How does a protein take hold of a surface that is partly greasy and partly charged? Our site, on a MipA/OmpV family protein from Pseudomonadota, is a stretch of strands and loops where aromatic rings lie among acidic and basic side chains. A binder has to cover nonpolar surface without leaving buried charges unpaired.

Here is the target: MPANRSIPLLVFALFSSPAALAEGYTGDLGLGVFSRQGIYRGESTQTDVLPYVYGEWGSFFGRVDTFGYRVMPLGHGFLEIGTRIVQDQMESDSLKQAGVRERNNSRLLGVSTFQFTPIGAVQVSLMQDFGDSEGMLADASWIGRIKAADWLTLYPELGVELLSSKYTAYYFGTDAGEGGHPAYEPGMALNPYLAIHTSSPLAENWNLAFTLRNKALDEEISNSPIVGRNSRWNAYVAVSYEFK

And here is our starting nanobody: DVQLVESGGGLVQAGGSLRVSCAASGRTFGVLNMGWFRQAPGKEREFVAAINTPSGSTYYADSVKGRFTISRDSAKNTVYLQMNSLKPEDTAVYYCAALFFGVLTDPSSPEDYDYWGQGTQVTVSS

Computed backbone of the complex, before any changes:
């Protein structure tokens, strides 16, 4: 299966009508080079060319890895439902050859809110995995905005990710003898993270976006016999056309 | 970037009505607060009205309360200012303003707004 086939298909469905796009979509559409450091032993950095979406069509929205629907106003923002693309499948050939079981991408659906304050924005989400882990992911962060120059806007982000024990057990637990490893049963994990997102105009209606994120991995994850890191970075660079 | 374009200005007789609009375009996701200011020749820029989209809360300068109505079409990211019972002292260039990525602490303060339109002239003849 192409990774996240349902997500690209949903995005295509939202934008498959030229008249509907011309009437309602605002924001950025483009392409990005997305790179994420592998955390499993023997897993290389994964680099992909993917669609970049940051915009809205009516109440539907896309925010890079999160796609959903604004249900109703709440506070200084909205109550939302949606999905998040995490790309959490295991891509380690050496672990697979050693007999470690596959870990497939999560299939997340949940609720979220994005709240604006005088000092930035706060987002909170709670996602249920309907995939193999059947776990839950919660996330909360603060996102600032700094117009550093006419050509550069910065969005620092501080956040935490909370992973249920079902999620961590599926992705980072091992059965006795799995790939020659001892049994490991992780509990809940809390992963703080720091990111910087940037936005720059390239030309009329064309923008450049950059993101660099670093996530510290809870010992429940990093102590897994199949995990080789205690932190991971991911980054992307995207060029997009801004619809108005 | 967010772009703001005003339209609908013109000449009207005292006691008449006029509606001005401001269309927001670009990265409008975080634009929840929009407002109107005006500036007459030789005077400082003056707050007129503001609106917060999720709550629907509206704010008006005392000089326009009861005569002006601010509203917003969130589907088109357009804010309107309906001006009724116009007086010659309402003559000014009307500027649209927006706050991106935040909420207003003082809707009457121009410093709280990130983006500004080029303005549309409203002239009220006696």
């Amino acid at each position: 299966m192409p990774a996240n086939r349902s997500i690209p298909l949903l995005v295509f469905a939202l934008f498959s009508s030229p008249a509907a796009l011309a009437e309602g979509y605002t924001g950025d559409l483009g392409l990005g080079v997305f790179s994420r450091q592998g955390i499993y032993r023997g897993e290389s950095t994964q680099t992909d060319v993917l669609p970049y979406v940051y915009g809205e069509w009516g109440s539907f929205f896309g925010r890079v890895d999160t796609f959903g629907y604004r249900v109703m106003p709440l506070g200084h923002g909205f109550l939302e439902i949606g999905t998040r693309i995490v790309q959490d499948q295991m891509e380690s050939d050496s672990l697979k050859q050693a007999g470690v079981r596959e870990r497939n991408n999560s299939r997340l659906l949940g609720v979220s809110t994005f709240q604006f304050t005088p000092i930035g924005a706060v987002q909170v989400s709670l996602m249920q995995d309907f995939g193999d882990s059947e776990g839950m992911l919660a996330d909360a962060s603060w996102i600032g905005r700094i117009k550093a120059a006419d050509w550069l806007t910065l969005y620092p982000e501080l956040g935490v990710e909370l992973l249920s024990s079902k999620y961590t057990a599926y992705y980072f637990g091992t059965d006795a003898g799995e790939g020659g490893h001892p049994a490991y049963e992780p509990g809940m994990a809390l992963n703080p993270y720091l990111a910087i997102h940037t936005s720059s105009p390239l030309a009329e209606n064309w923008n450049l976006a950059f993101t660099l994120r670093n996530k510290a991995l809870d010992e429940e994850i990093s102590n897994s016999p199949i995990v080789g890191r205690n932190s991971r970075w991911n980054a992307y660079v995207a060029v997009s056309y801004e619809f108005k | 970037d967010v772009q703001l374009v005003e339209s609908g200005g013109g000449l009207v007789q005292a006691g008449g009505s006029l509606r001005v609009s401001c269309a927001a375009s670009g990265r409008t996701f975080g634009v929840l607060n929009m407002g109107w200011f005006r500036q007459a020749p030789g005077k400082e820029r003056e707050f007129v009205a503001a609106i917060n989209t999720p709550s629907g809360s509206t704010y008006y300068a005392d000089s326009v309360k009861g005569r002006f109505t601010i509203s917003r079409d969130s589907a088109k990211n357009t804010v309107y200012l309906q001006m009724n019972s116009l007086k010659p002292e309402d003559t000014a260039v009307y500027y649209c303003a927006a706050l991106f990525f935040g909420v207003l602490t003082d809707p009457s303060s121009p410093e709280d707004y990130d983006y500004w339109g080029q303005g549309t002239q409203v002239t009220v003849s006696s």

Residues are numbered sequentially along each chain, without an antibody numbering scheme. Every structure and outcome you will meet is a model's prediction, and none is a laboratory measurement. Each round alters the best design so far, which I call the parent, and is compared with it.

We begin with F101P. The binder's F101, in CDR3, lies against the target's F114, F116, G120, A121, I143, G144, R145 and Y155. In the prediction, this change seems to hurt binding, so we keep the parent. The model cannot place the variant with confidence. Proline removes the aromatic ring and constrains the backbone, and either could unsettle the loop.

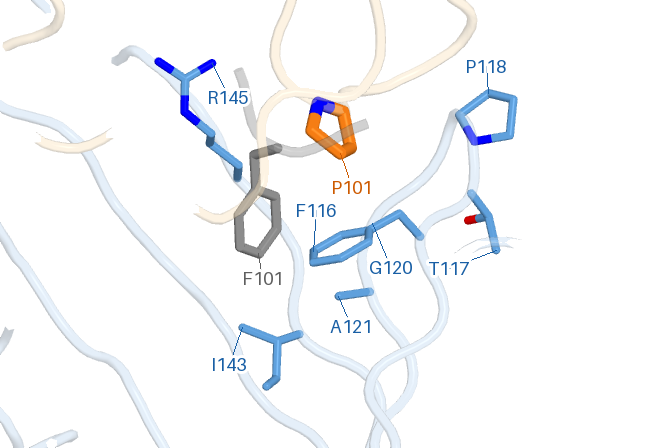
F101P near the target's F116, A121, I143 and R145, with the old side chain gray, the new one orange and target residues blue. Only one of the repeated predictions is pictured each time, with dashes for its possible hydrogen bonds; the description keeps to bonds found in a majority of the models.

Next is V103I, also in CDR3, where valine touches the target's H76, F116, T117 and P118. Modeling suggests that the binder gains affinity, and this becomes the parent. The pose shifts: I103 rests on the target's W142 and I146, and its backbone hydrogen-bonds to that of R145. Meanwhile the binder's L32 leaves target F116, and its F101 leaves I143. The gain may owe more to this new seating than to the extra methylene itself.

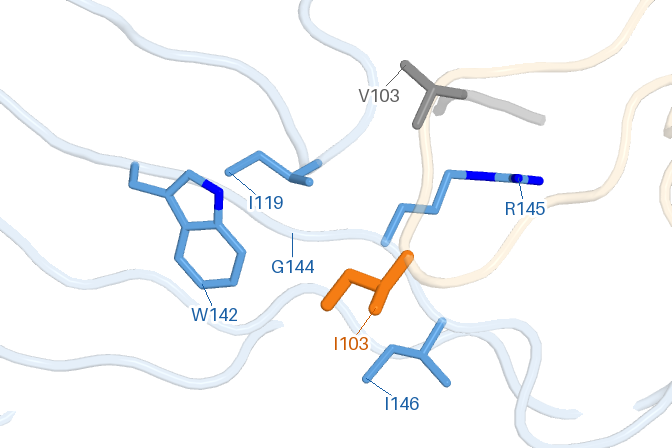
V103I near the target's W142, R145 and I146, with the old binder laid onto the new pose.

Now take L32P in CDR1, where leucine currently leans on the target's P118. The change is predicted to weaken binding greatly, and we discard it. No reliable pose emerges. Proline lacks a backbone NH and restricts the chain's angles, so it may distort CDR1.

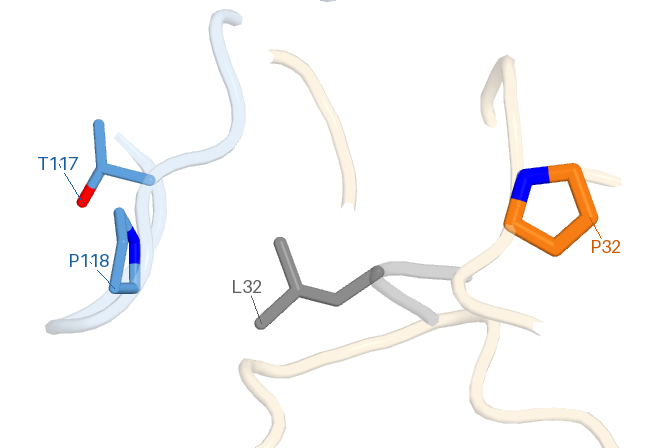
L32P near the target's T117 and P118, with the variant laid onto the parent's pose.

Staying in CDR1, we try F29L. This ring meets the target's R63, F114 and F116. Relative to the parent, computed binding deteriorates sharply, so phenylalanine stays. The variant has no dependable placement. Leucine is hydrophobic too, but it probably cannot replace a flat face against an arginine and neighboring rings.

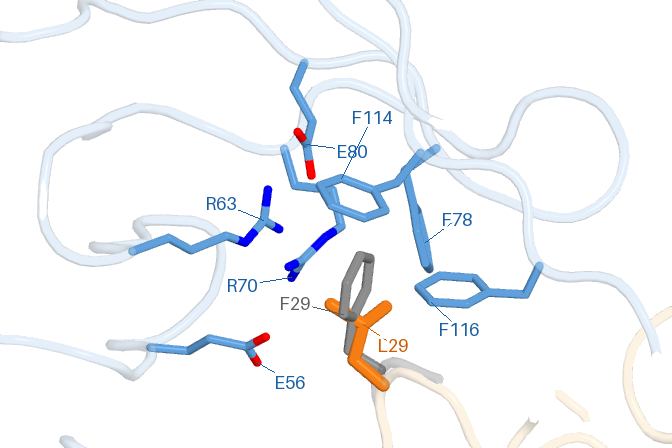
F29L near the target's R63, F114 and F116.

Back in CDR3 comes G102Q, at a glycine that only grazes the target's P118, I119 and R145. As modeled, it seems to hurt binding badly, and the parent stands. The model finds no convincing complex. Glycine may be needed for the backbone angles it allows, or because there is little room for a side chain.

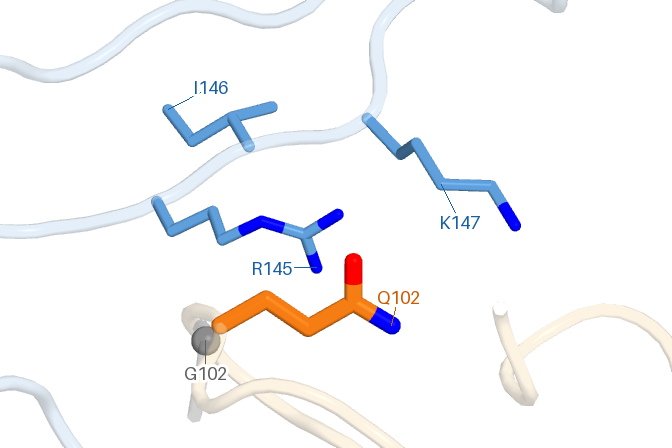
G102Q near the target's R145, I146 and K147.

The following round is L32K, again replacing the leucine that rests on target P118. Modeling points to a gain in affinity, and we carry the lysine forward. K32 lies against the target's F116. Elsewhere, the binder's P54 picks up target G77 and F78, and F101 regains I143. In exchange, R27 loses target G27, F29 loses F116, and P54 gives up a backbone hydrogen bond to H76. Unlike proline, lysine keeps an ordinary backbone, and its long hydrocarbon stem can plausibly cover a ring while its charge stays exposed.

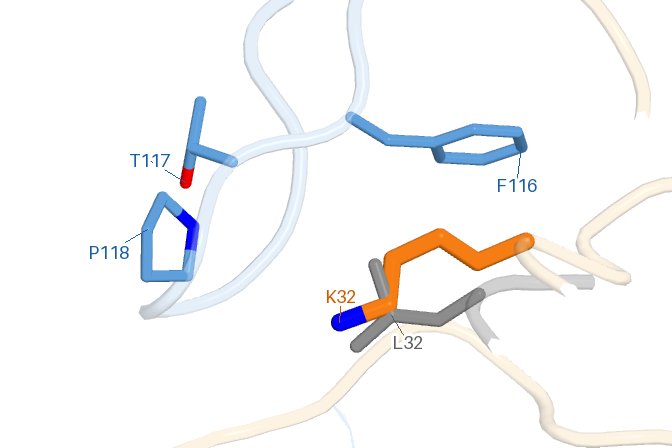
L32K near the target's F116, T117 and P118.

Now we have a combination, T53W/S57E/F100E/T105V. In CDR2, T53 has no consistent partner and S57 brushes the target's H76. In CDR3, F100 lies on target R145 and T105 skims P118. Together the changes improve predicted binding, and all enter the parent. E100 still lies along R145 and adds a salt bridge to it, while W53, E57 and V105 only graze F78, H76 and P118, respectively. Charge pairing is an attractive explanation, but we cannot assign the credit to any one change.

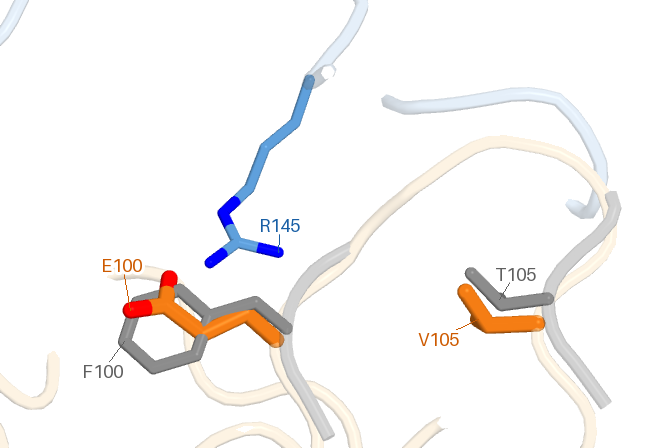
F100E and T105V, from this combination, with the target's R145.

Consider F101V/G102S/I103V/L104Y, a continuous stretch of CDR3. F101 fills its patch between the target's F114 and Y155, and I103 now only brushes P118, I119, R145 and I146. The backbones of G102 and L104 hydrogen-bond to those of target G120 and P118. Against the parent, modeled binding falls steeply, and we keep none of this. The pose becomes uncertain. Losing the ring or the glycine could be responsible, though their effects are inseparable here.

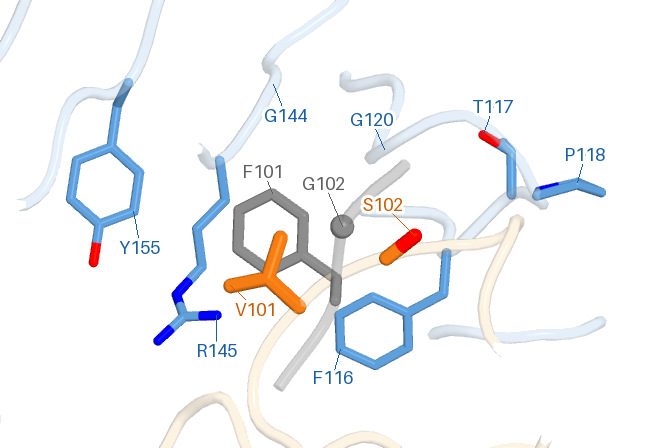
F101V and G102S near the target's F116, G120, R145 and Y155, with the variant laid onto the parent's pose.

Further along CDR3 we try S108T, at a serine with no lasting target contact. It seems not to matter for predicted binding, so the parent is retained. Threonine finds no partner either, although the binder's R27 gains a hydrogen bond to target S199. A conservative change away from the interface presumably has little to act on.

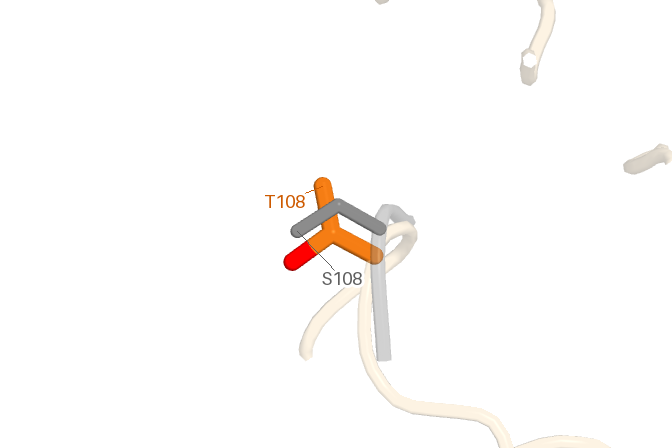
S108T, with no target residue close enough to be drawn.

Then comes G102L, at the glycine whose backbone bonds to the target's G120. Modeling suggests a large loss of affinity, and we keep glycine. Again the model cannot settle on a pose. A polar and a nonpolar replacement have now each fared badly alone, which points to space or backbone shape as the constraint.

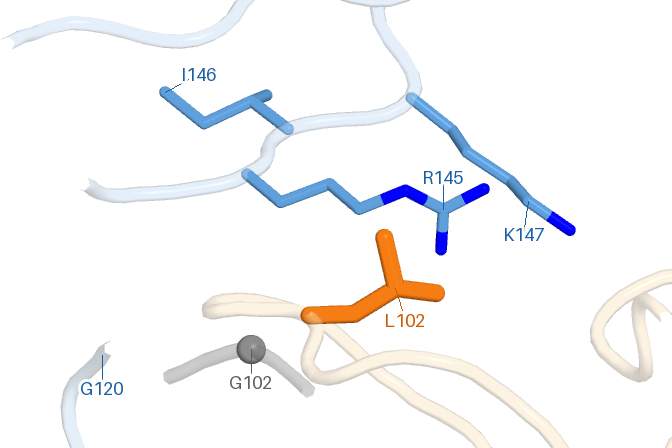
G102L near the target's G120, R145, I146 and K147.

We turn to R27Q/N52D/P54I/D114H. R27, in CDR1, forms salt bridges with the target's D28 and E242 and lies on Y54. In CDR2, N52 grazes target H76, while P54 covers H76, G77, F78 and F116. D114, in CDR3, pairs with target R145. This set weakens computed binding severely and is dropped. Q27 merely brushes E242, D52 still skims H76, and I54 keeps the proline's partners except F116. H114 touches and hydrogen-bonds to R145 without the charge pair. The lost salt bridges are plausible causes, though none is tested alone.

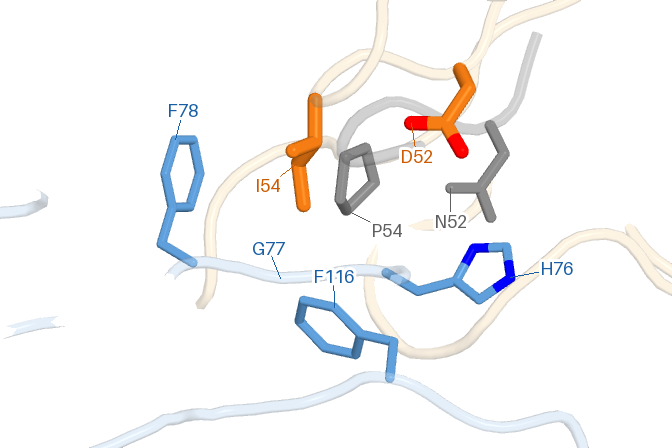
P54I and N52D near the target's H76, G77, F78 and F116.

What about N52H, at that asparagine lightly touching target H76? Relative to the parent, predicted binding stays about the same, and we keep asparagine. H52 does settle against H76, while the binder's R27 gains target G27 and its D114 forms a salt bridge with K147. The contacts do not explain why these additions bring no benefit.

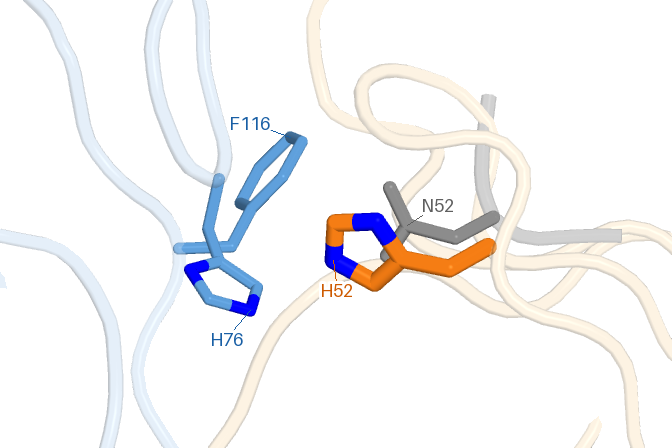
N52H near the target's H76 and F116.

Now R27K/V31I/F101W/D114G. R27 and D114 hold their salt bridges to the target, V31 in CDR1 grazes target F116, and F101 occupies its usual patch. In the model, this seems to hurt binding greatly, so the parent stays. K27 keeps D28 and touches G27, but loses E242 and Y54, and G114 has no steady contact. I31 still grazes F116, and W101 meets the same residues as phenylalanine. Weaker charge pairing may be the cause, but an identical set of neighbors does not prove that tryptophan fits equally well.

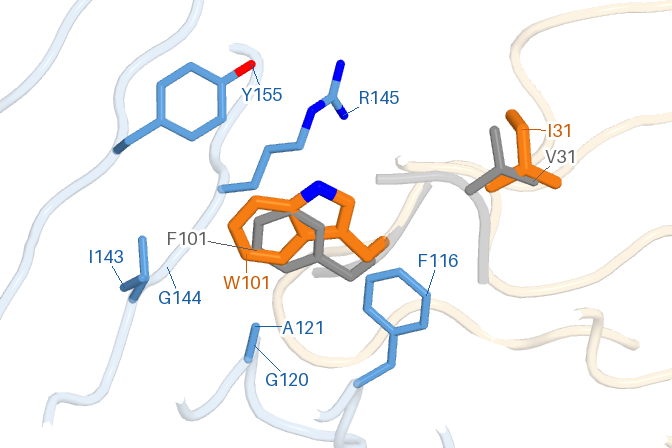
F101W and V31I near the target's F116, I143, R145 and Y155.

We move to W53M/P54M/F101M/L104I. W53 brushes the target's F78, P54 covers H76, G77, F78 and F116, F101 sits in its patch, and L104 bonds through its backbone to P118. Modeling indicates a heavy loss of affinity, and the set is discarded. No trustworthy pose remains. All the replacements are hydrophobic, so the lost shape of rigid rings may matter, though we cannot single one out.

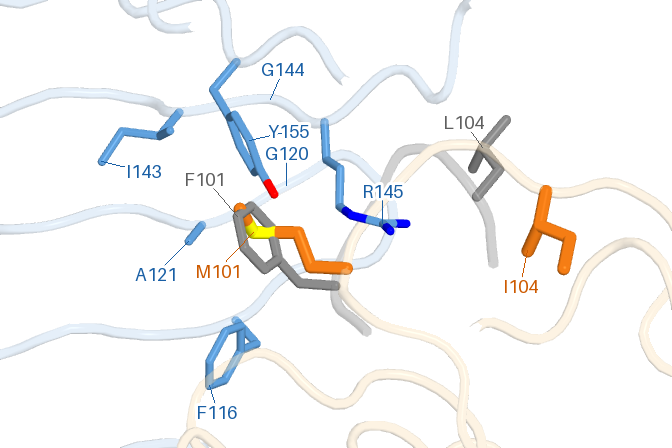
F101M and L104I near the target's F116, A121, R145 and Y155.

The best design overall therefore carries L32K/T53W/S57E/F100E/V103I/T105V. It has a confidently modeled interface and is predicted to bind far better than the start.

Its sequence is: DVQLVESGGGLVQAGGSLRVSCAASGRTFGVKNMGWFRQAPGKEREFVAAINWPSGETYYADSVKGRFTISRDSAKNTVYLQMNSLKPEDTAVYYCAALEFGILVDPSSPEDYDYWGQGTQVTVSS

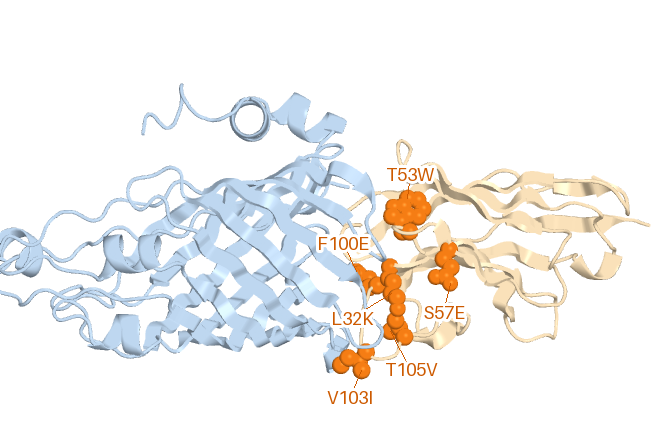
The whole final complex, with the target pale blue, the binder pale orange and side chains that differ from the start as orange spheres.

So what does this target want? The predictions favor aromatic rings at binder positions 101, in the patch lined by target F114, F116, R145 and Y155, and 29, against R63 and F114. They favor glycine at 102, in a loop whose backbone bonds to target G120 and P118. Isoleucine is preferred to valine at 103, though its final contacts are light, and lysine to leucine at 32, beside target F116.

Around that core, the best model pairs the binder's R27 with target D28 and E242, sets E100 and D114 against R145, and lays P54 across the region of H76 to F78. Those preferences are less certain, because they come from combined changes. The predictions argue against proline at 32 or 101, leucine at 29, bulk at 102, and combinations that strip away the salt bridges. The conservative change at 108 and the extra contact at 52 are expected to offer little.